# Fitting a helical minibinder to MqsR

A patch of small nonpolar side chains surrounded by charges poses a double problem: a binder must cover the greasy surface closely while accommodating polar groups that are comfortable in water. The target here, the mRNA interferase MqsR from Pseudomonadota, offers such a site to a 92-residue minibinder.

Target sequence: MEKGTPHCKLPVVKALVEAGQVRATASAFSGARDLGIDDLDGMCAVVLALTGADFYKSMTTHADHRVWQDVYRGKTPCGDEVYLKLTVIDGVLIVSFKEL

Starting binder: SFEEEEERFIAILRKFIRIFRRLKARRGESEEVREIEELIKKILRLFIRLNEKMNEGEDSEEHEREIKELLREIGELLEELERRLDRLEAQQ

Every structure and every effect on binding described here comes from computation, not experiment.

The target's patch is formed by P11, V12, A15, L16 and A19 on a helix and V88 on a strand. Beside it lie K14, E18 and a loop carrying H7, C8 and K9. Binder helix 1 initially lays F9, L13, F16 and F20 along the target helix, while its E6 pairs with target K9. Binder helix 2 contributes L44 and I48 to the patch, and N51 and N55 to the loop. Each mutant is made from, and compared with, the best binder so far, called the working design.

## Helix 2 and the target's loop

Carrying N55S, the binder is predicted to be impaired in binding. Binder N55 hydrogen-bonds to the backbone of target H7 and also rests against that residue. Serine keeps the bond but loses the packing, which suggests that the longer side chain offers useful surface as well as a polar group. N55 stays.

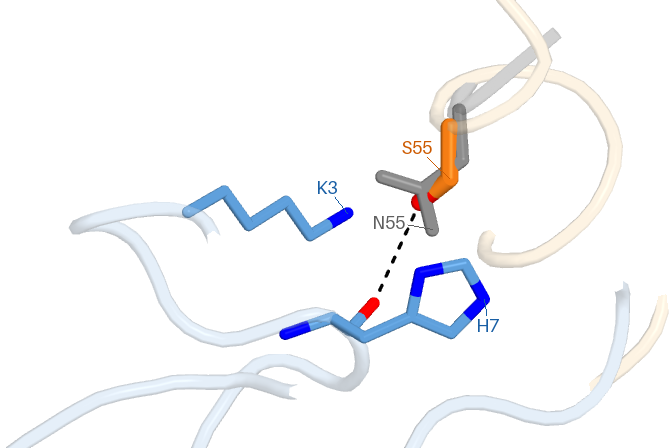
N55S near target K3 and H7, with the old side chain in gray, the new one in orange and target residues in blue. These views use one predicted model apiece and draw its polar contacts as dashes; some don't hold up in repeat predictions, and the text doesn't count them.

In this binder, L44F+N51W sharply reduces predicted binding. Binder L44 sits against target A15 and L16, while N51 touches C8 and hydrogen-bonds to the backbone of H7 and K9. The mutant cannot be placed reliably, so its contacts are unknown. Two aromatic rings may be too bulky here, but neither can be blamed alone, and both are dropped.

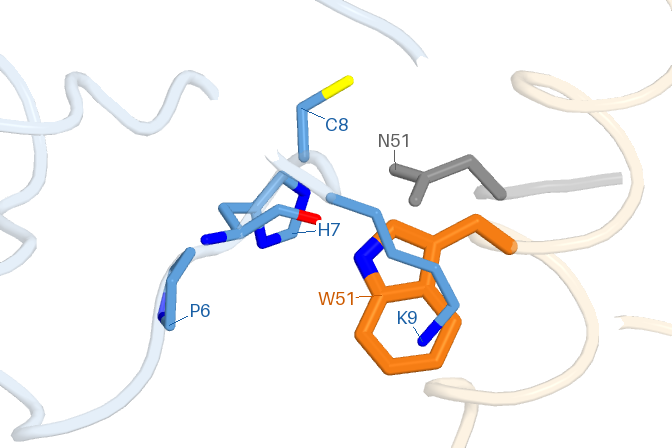
N51W beside target P6, H7, C8 and K9, with the mutant laid onto the earlier design's pose.

## Helix 1 and the target's helix

Note that I10W+F20M is expected to weaken the complex greatly. Binder I10 has no steady contact, whereas W10 reaches target P11. M20 keeps phenylalanine's contact with target A19 but loses E18, and binder M54 now meets target K9. These changes do not readily explain so large a loss, and the pair is discarded.

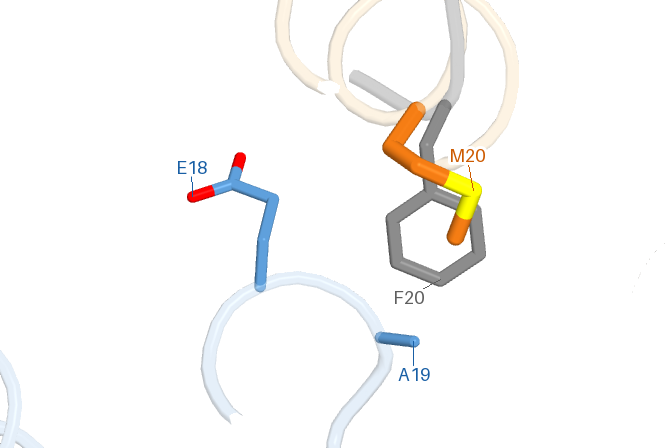
F20M near target E18 and A19, with the old binder laid onto the new pose.

L13A+F20Y gives essentially no change in predicted binding. Binder Y20 lies against target E18 and A19 just as phenylalanine does. The smaller A13 keeps target P11 but gives up V12, while binder E6, I10 and I17 gain packing with target K9, P11 and K14, respectively. Gains may offset the loss, and the working design stands.

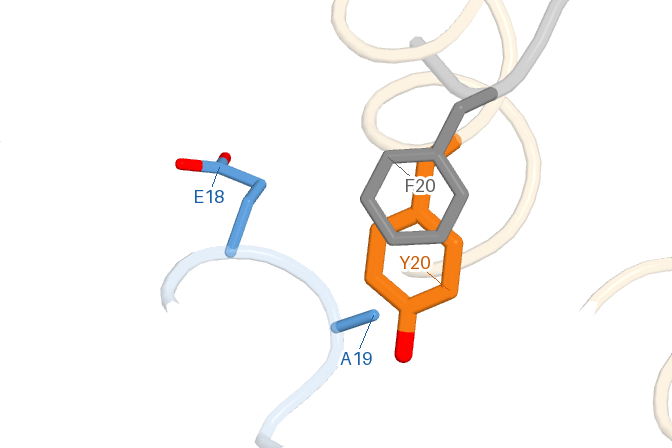
F20Y beside target E18 and A19.

The thing to know about F2N+G57E is that it leaves the modelled interaction about where it was. Neither binder position, one in helix 1 and one in a loop, steadily touches the target before or after. That plausibly explains why such different chemistry matters so little. Neither edit is kept.

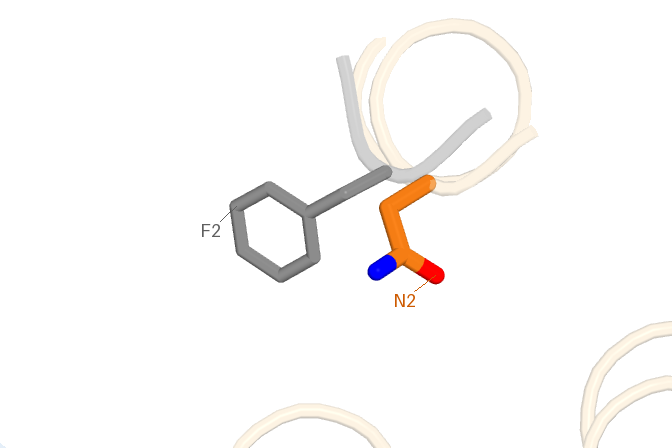
F2N, with no target residue close enough to be drawn.

With F20L+L44M, the binder is greatly improved in predicted binding. Binder M44 covers target A15 and L16 as leucine does, but L20 gives up the ring's contacts with E18 and A19, and the pose shifts. Binder I10 now settles against target P11, V12 and A15, while F9 leaves K9 and V12, and L13 leaves P11. Removing the ring may let helix 1 seat better, although this mutant cannot separate the edits. It becomes the working design.

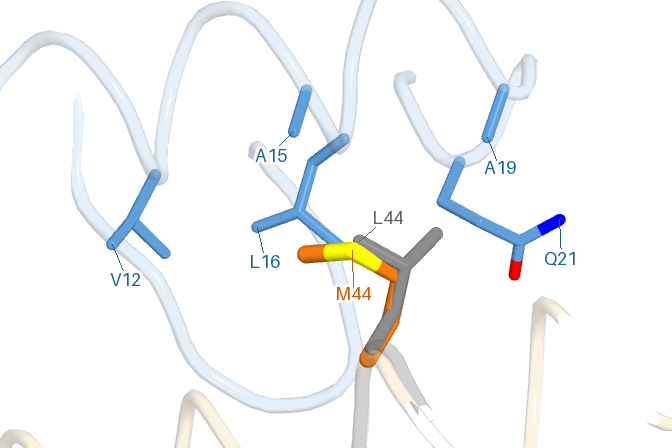
L44M among target V12, A15, L16, A19 and Q21.

In this design, R14K+I17V cuts predicted binding severely. In the shifted pose, binder R14 lies along target K14 and A15 and forms a salt bridge with E18, while binder I17 covers A15, E18 and A19. The mutant has no dependable pose. Both edits look conservative, but lysine lacks arginine's broad hydrogen-bonding tip and valine has less reach than isoleucine. Either could matter, and both are rejected.

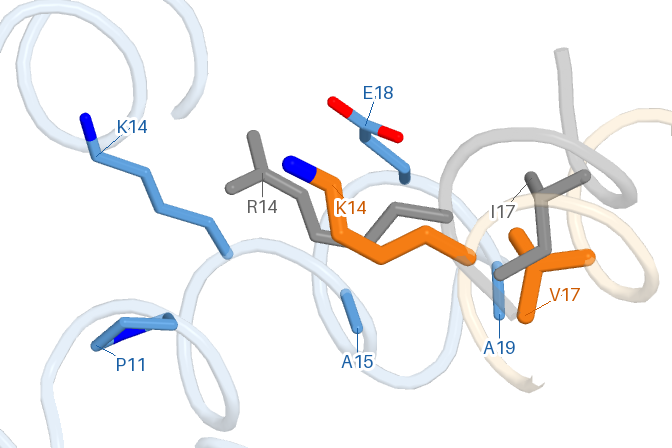
R14K+I17V facing target P11, K14, A15, E18 and A19.

## Along the contact face of helix 2

N51D is expected to strengthen the complex. In the working design, binder N51 touches target C8 and hydrogen-bonds to the H7 backbone. Aspartate, similar in size but negative, keeps C8 and turns to K9, with packing, a backbone hydrogen bond and a salt bridge. Elsewhere, binder F47 gains target V12, N55 bonds to target K3, and M44 trades target A15 for A19. This single edit earns the credit, probably through both charge pairing and the adjusted fit, and is carried forward.

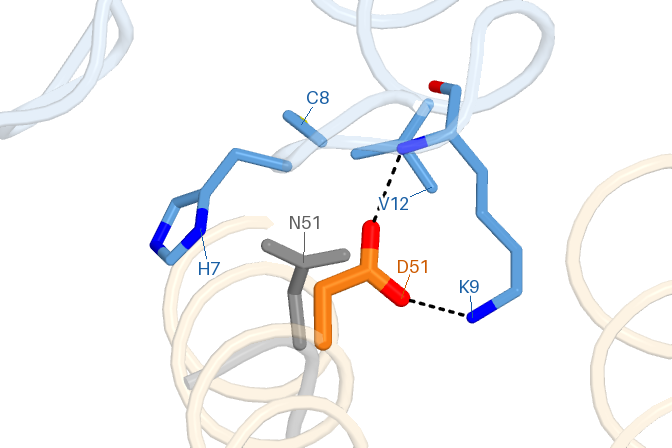
N51D beside target H7, C8, K9 and V12.

F9L+M44L makes a better binder in the prediction. Binder position 9 has no steady contact with either side chain. The restored L44 covers target A15 and L16, where methionine covers L16 and A19, and binder I48 loses its contact with target D90. Branched leucine may fit this spot more snugly, though an indirect effect of L9 is also possible. Both edits are kept, so the working design no longer relies on methionine here.

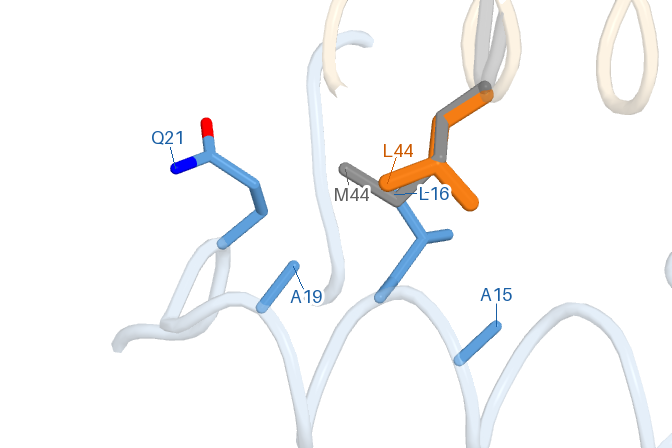
M44L near target A15, L16, A19 and Q21.

What stands out about D51Y+N55L is that it greatly weakens the predicted interaction. Binder Y51 touches target H7 and K9 and bonds to the P6 backbone, but loses aspartate's salt bridge and backbone bond with K9. L55 merely grazes target K3, replacing asparagine's hydrogen bonds to K3 and H7. Binder I10 also loses target A15, and I48 loses L16. The loop appears poorly served by this less polar pair, which is dropped.

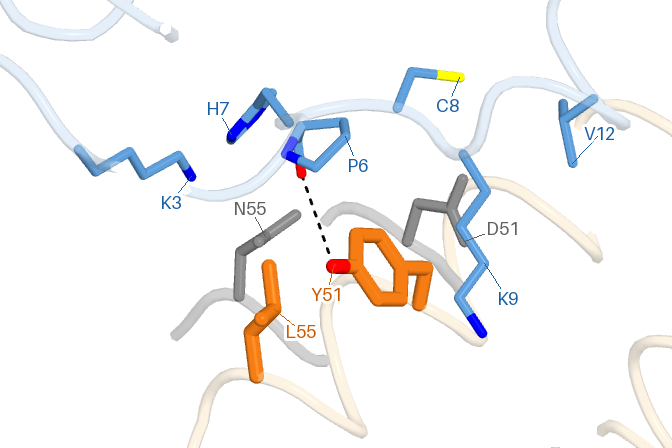
D51Y+N55L against target K3, P6, H7, C8, K9 and V12.

## The nonpolar patch and its rim

Carrying R14W+F47Y, the binder is predicted to be badly impaired. Binder R14 pairs with target E18, despite lying near the like charge of target K14, and F47 rests on target V12. Tryptophan cannot make that salt bridge, and tyrosine adds a hydroxyl near a nonpolar contact. With no reliable pose for the mutant, these remain possible causes only. Both edits are set aside.

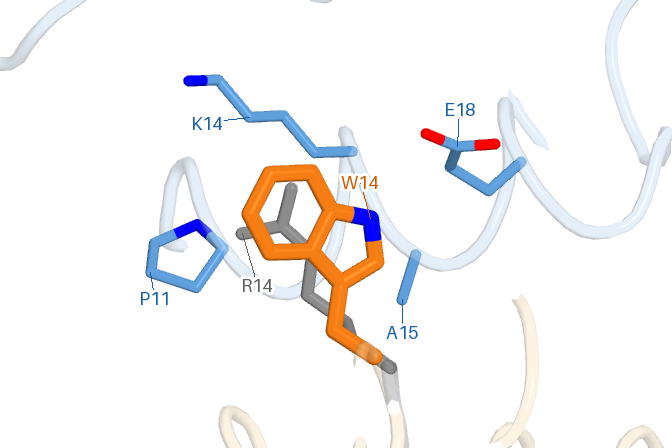
R14W near target P11, K14, A15 and E18.

In this binder, F47Y+I48T lowers predicted binding steeply. Binder Y47 still meets target V12, but T48 only brushes V88, where isoleucine fits against both L16 and V88. Binder N55 also loses its bond to target K3. A smaller, polar residue on this greasy surface is the likelier culprit, though tyrosine appears in two poor mutants and cannot be cleared. The working design stands.

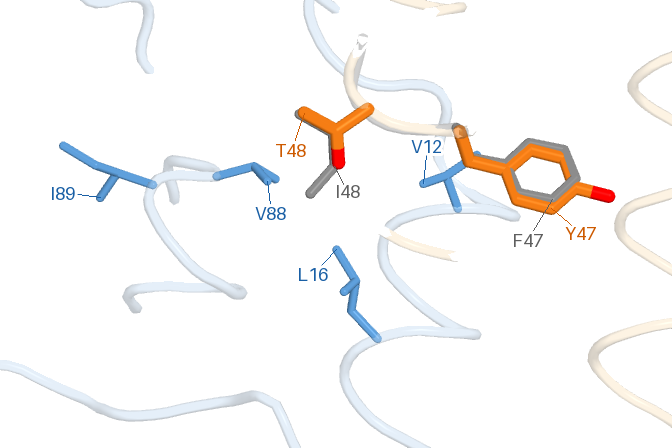
F47Y+I48T facing target V12, L16, V88 and I89.

## Around target K9 and V12

E3Y+D51E is expected to leave the complex about as strong as before. Binder E51 preserves aspartate's interactions with target C8 and K9 and also reaches V12. Binder Y3 lies against K9, which E3 only skims, and I48 regains target D90. Meanwhile, binder E6 loses packing with K9, and N55 loses a hydrogen bond to target H7. The exchanges seem to balance, and neither edit is adopted.

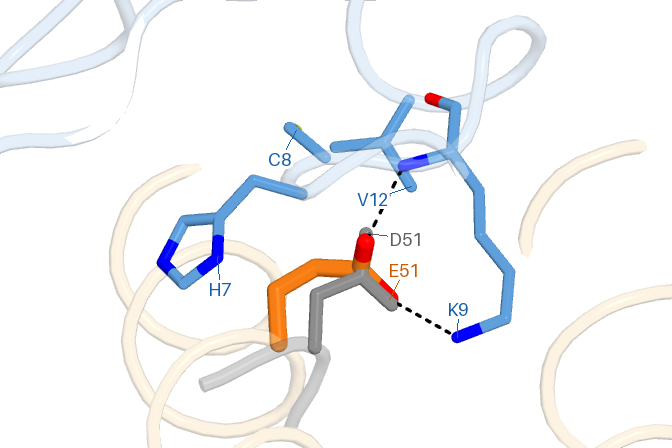
D51E beside target H7, C8, K9 and V12.

I10W+E52T yields a far worse binder by prediction. Binder I10 nestles among target P11, V12 and A15, whereas E52 has only a glancing contact with H7. The mutant has no trustworthy pose. Tryptophan at position 10 has now accompanied two large losses, suggesting that it is too big, although it is never tested alone. The pair is discarded.

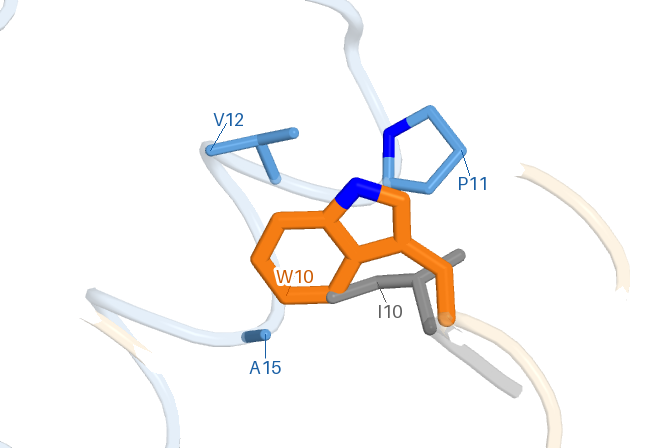
I10W near target P11, V12 and A15.

The thing to know about D51R is that it markedly weakens the modelled interaction. Binder R51 still touches target K9, but brings positive charge to it and loses the salt bridge, the backbone bond and the C8 contact. Binder E7 pairs with K9 instead, yet E6, F47 and I48 lose packing with target K9, V12 and L16, respectively. Repulsion and extra bulk probably unsettle the wider interface, so D51 stays.

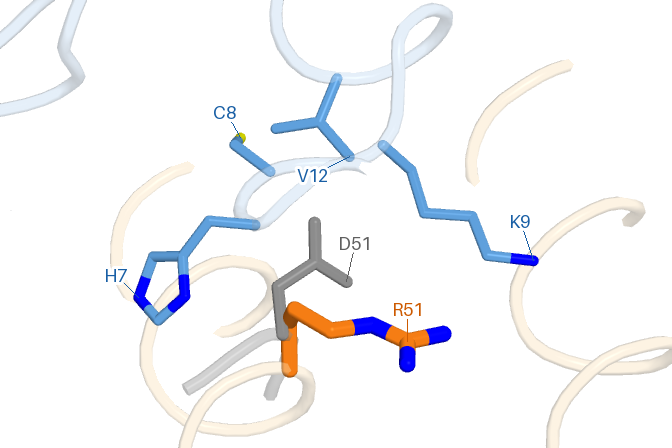
D51R beside target H7, C8, K9 and V12.

With E3A+D51E, the binder is about unchanged in predicted binding. Binder E51 again holds target C8 and K9 and reaches V12, while A3 gives up a marginal contact with K9. Binder I48 gains target D90, and N55 loses hydrogen bonds to K3 and H7. Similar results with tyrosine and alanine suggest that position 3 matters little and that either acid serves at 51. The edits are not kept.

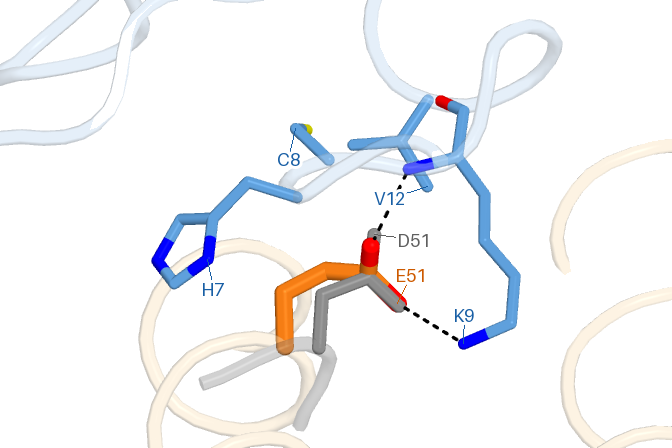
D51E in this mutant, with target H7, C8, K9 and V12.

In this design, D51N+E52A does not appreciably alter predicted binding. Binder N51 keeps the bond to the backbone of target K9 but loses the salt bridge and packing. A52 drops a faint contact with target H7, and N55 loses its bond to K3. The contacts do not explain this tie, given the earlier gain from N51D. Alanine may compensate by favoring the helix, but the salt bridge is evidently not indispensable. The working design stands.

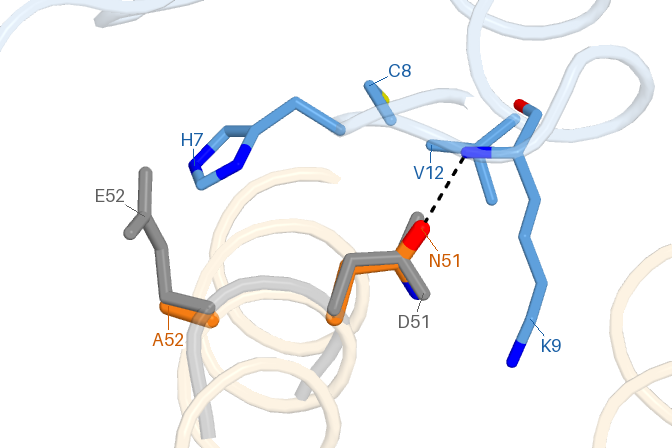
D51N+E52A near target H7, C8, K9 and V12.

Note that I10V+F47I is expected to weaken the complex. Binder V10 keeps target P11 and V12 but no longer reaches A15, while I47 still touches V12. Binder D51 also loses target C8, and N55 loses hydrogen bonds to K3 and H7. Shrinking both side chains may loosen the fit as far away as the loop. Neither edit is retained.

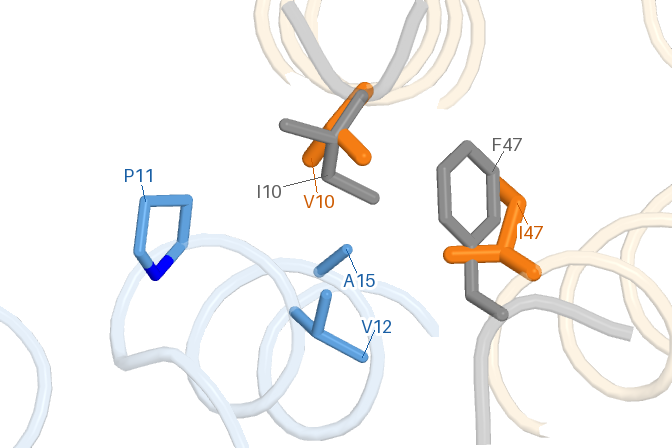
I10V+F47I against target P11, V12 and A15.

## What MqsR wants from a binder

The best design overall carries F9L+F20L+N51D, with position 44 back at leucine. It is predicted to bind far better than the start, and its interface is modelled with confidence.

Final binder: SFEEEEERLIAILRKFIRILRRLKARRGESEEVREIEELIKKILRLFIRLDEKMNEGEDSEEHEREIKELLREIGELLEELERRLDRLEAQQ

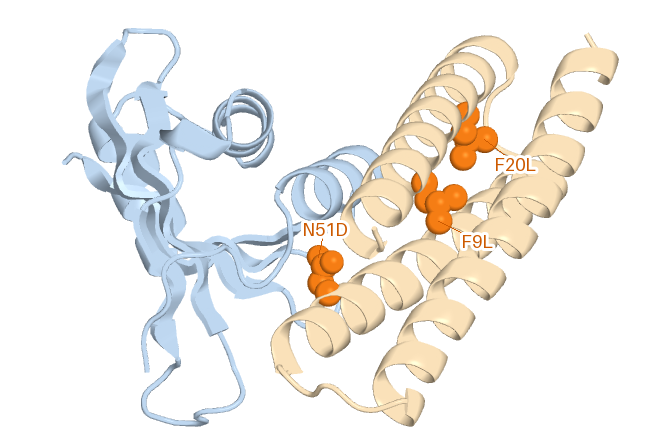
The whole final complex, with the target pale blue, the binder pale orange and side chains that differ from the start as orange spheres.

The predictions favor closely fitted nonpolar side chains over the patch: binder I10 on target P11, V12 and A15, I17 on A15 and A19, L44 on A15 and L16, F47 on V12, and I48 on L16 and V88. Leucine at binder positions 9 and 20 accompanies the gains without steadily touching the target.

At the rim, they favor complementary polar groups: binder R14 opposite target E18, E6 opposite K9, and N55 against H7 and K3. Binder position 51 suits an acid that meets both the charge and the backbone of target K9, although asparagine is tolerated alongside E52A.

The clearest things to avoid are arginine at binder position 51 and serine at 55, each tested alone. Paired edits also caution against large rings at 10, 44 and 51, replacing R14, trimming I10, I17 or F47, and making position 48 polar.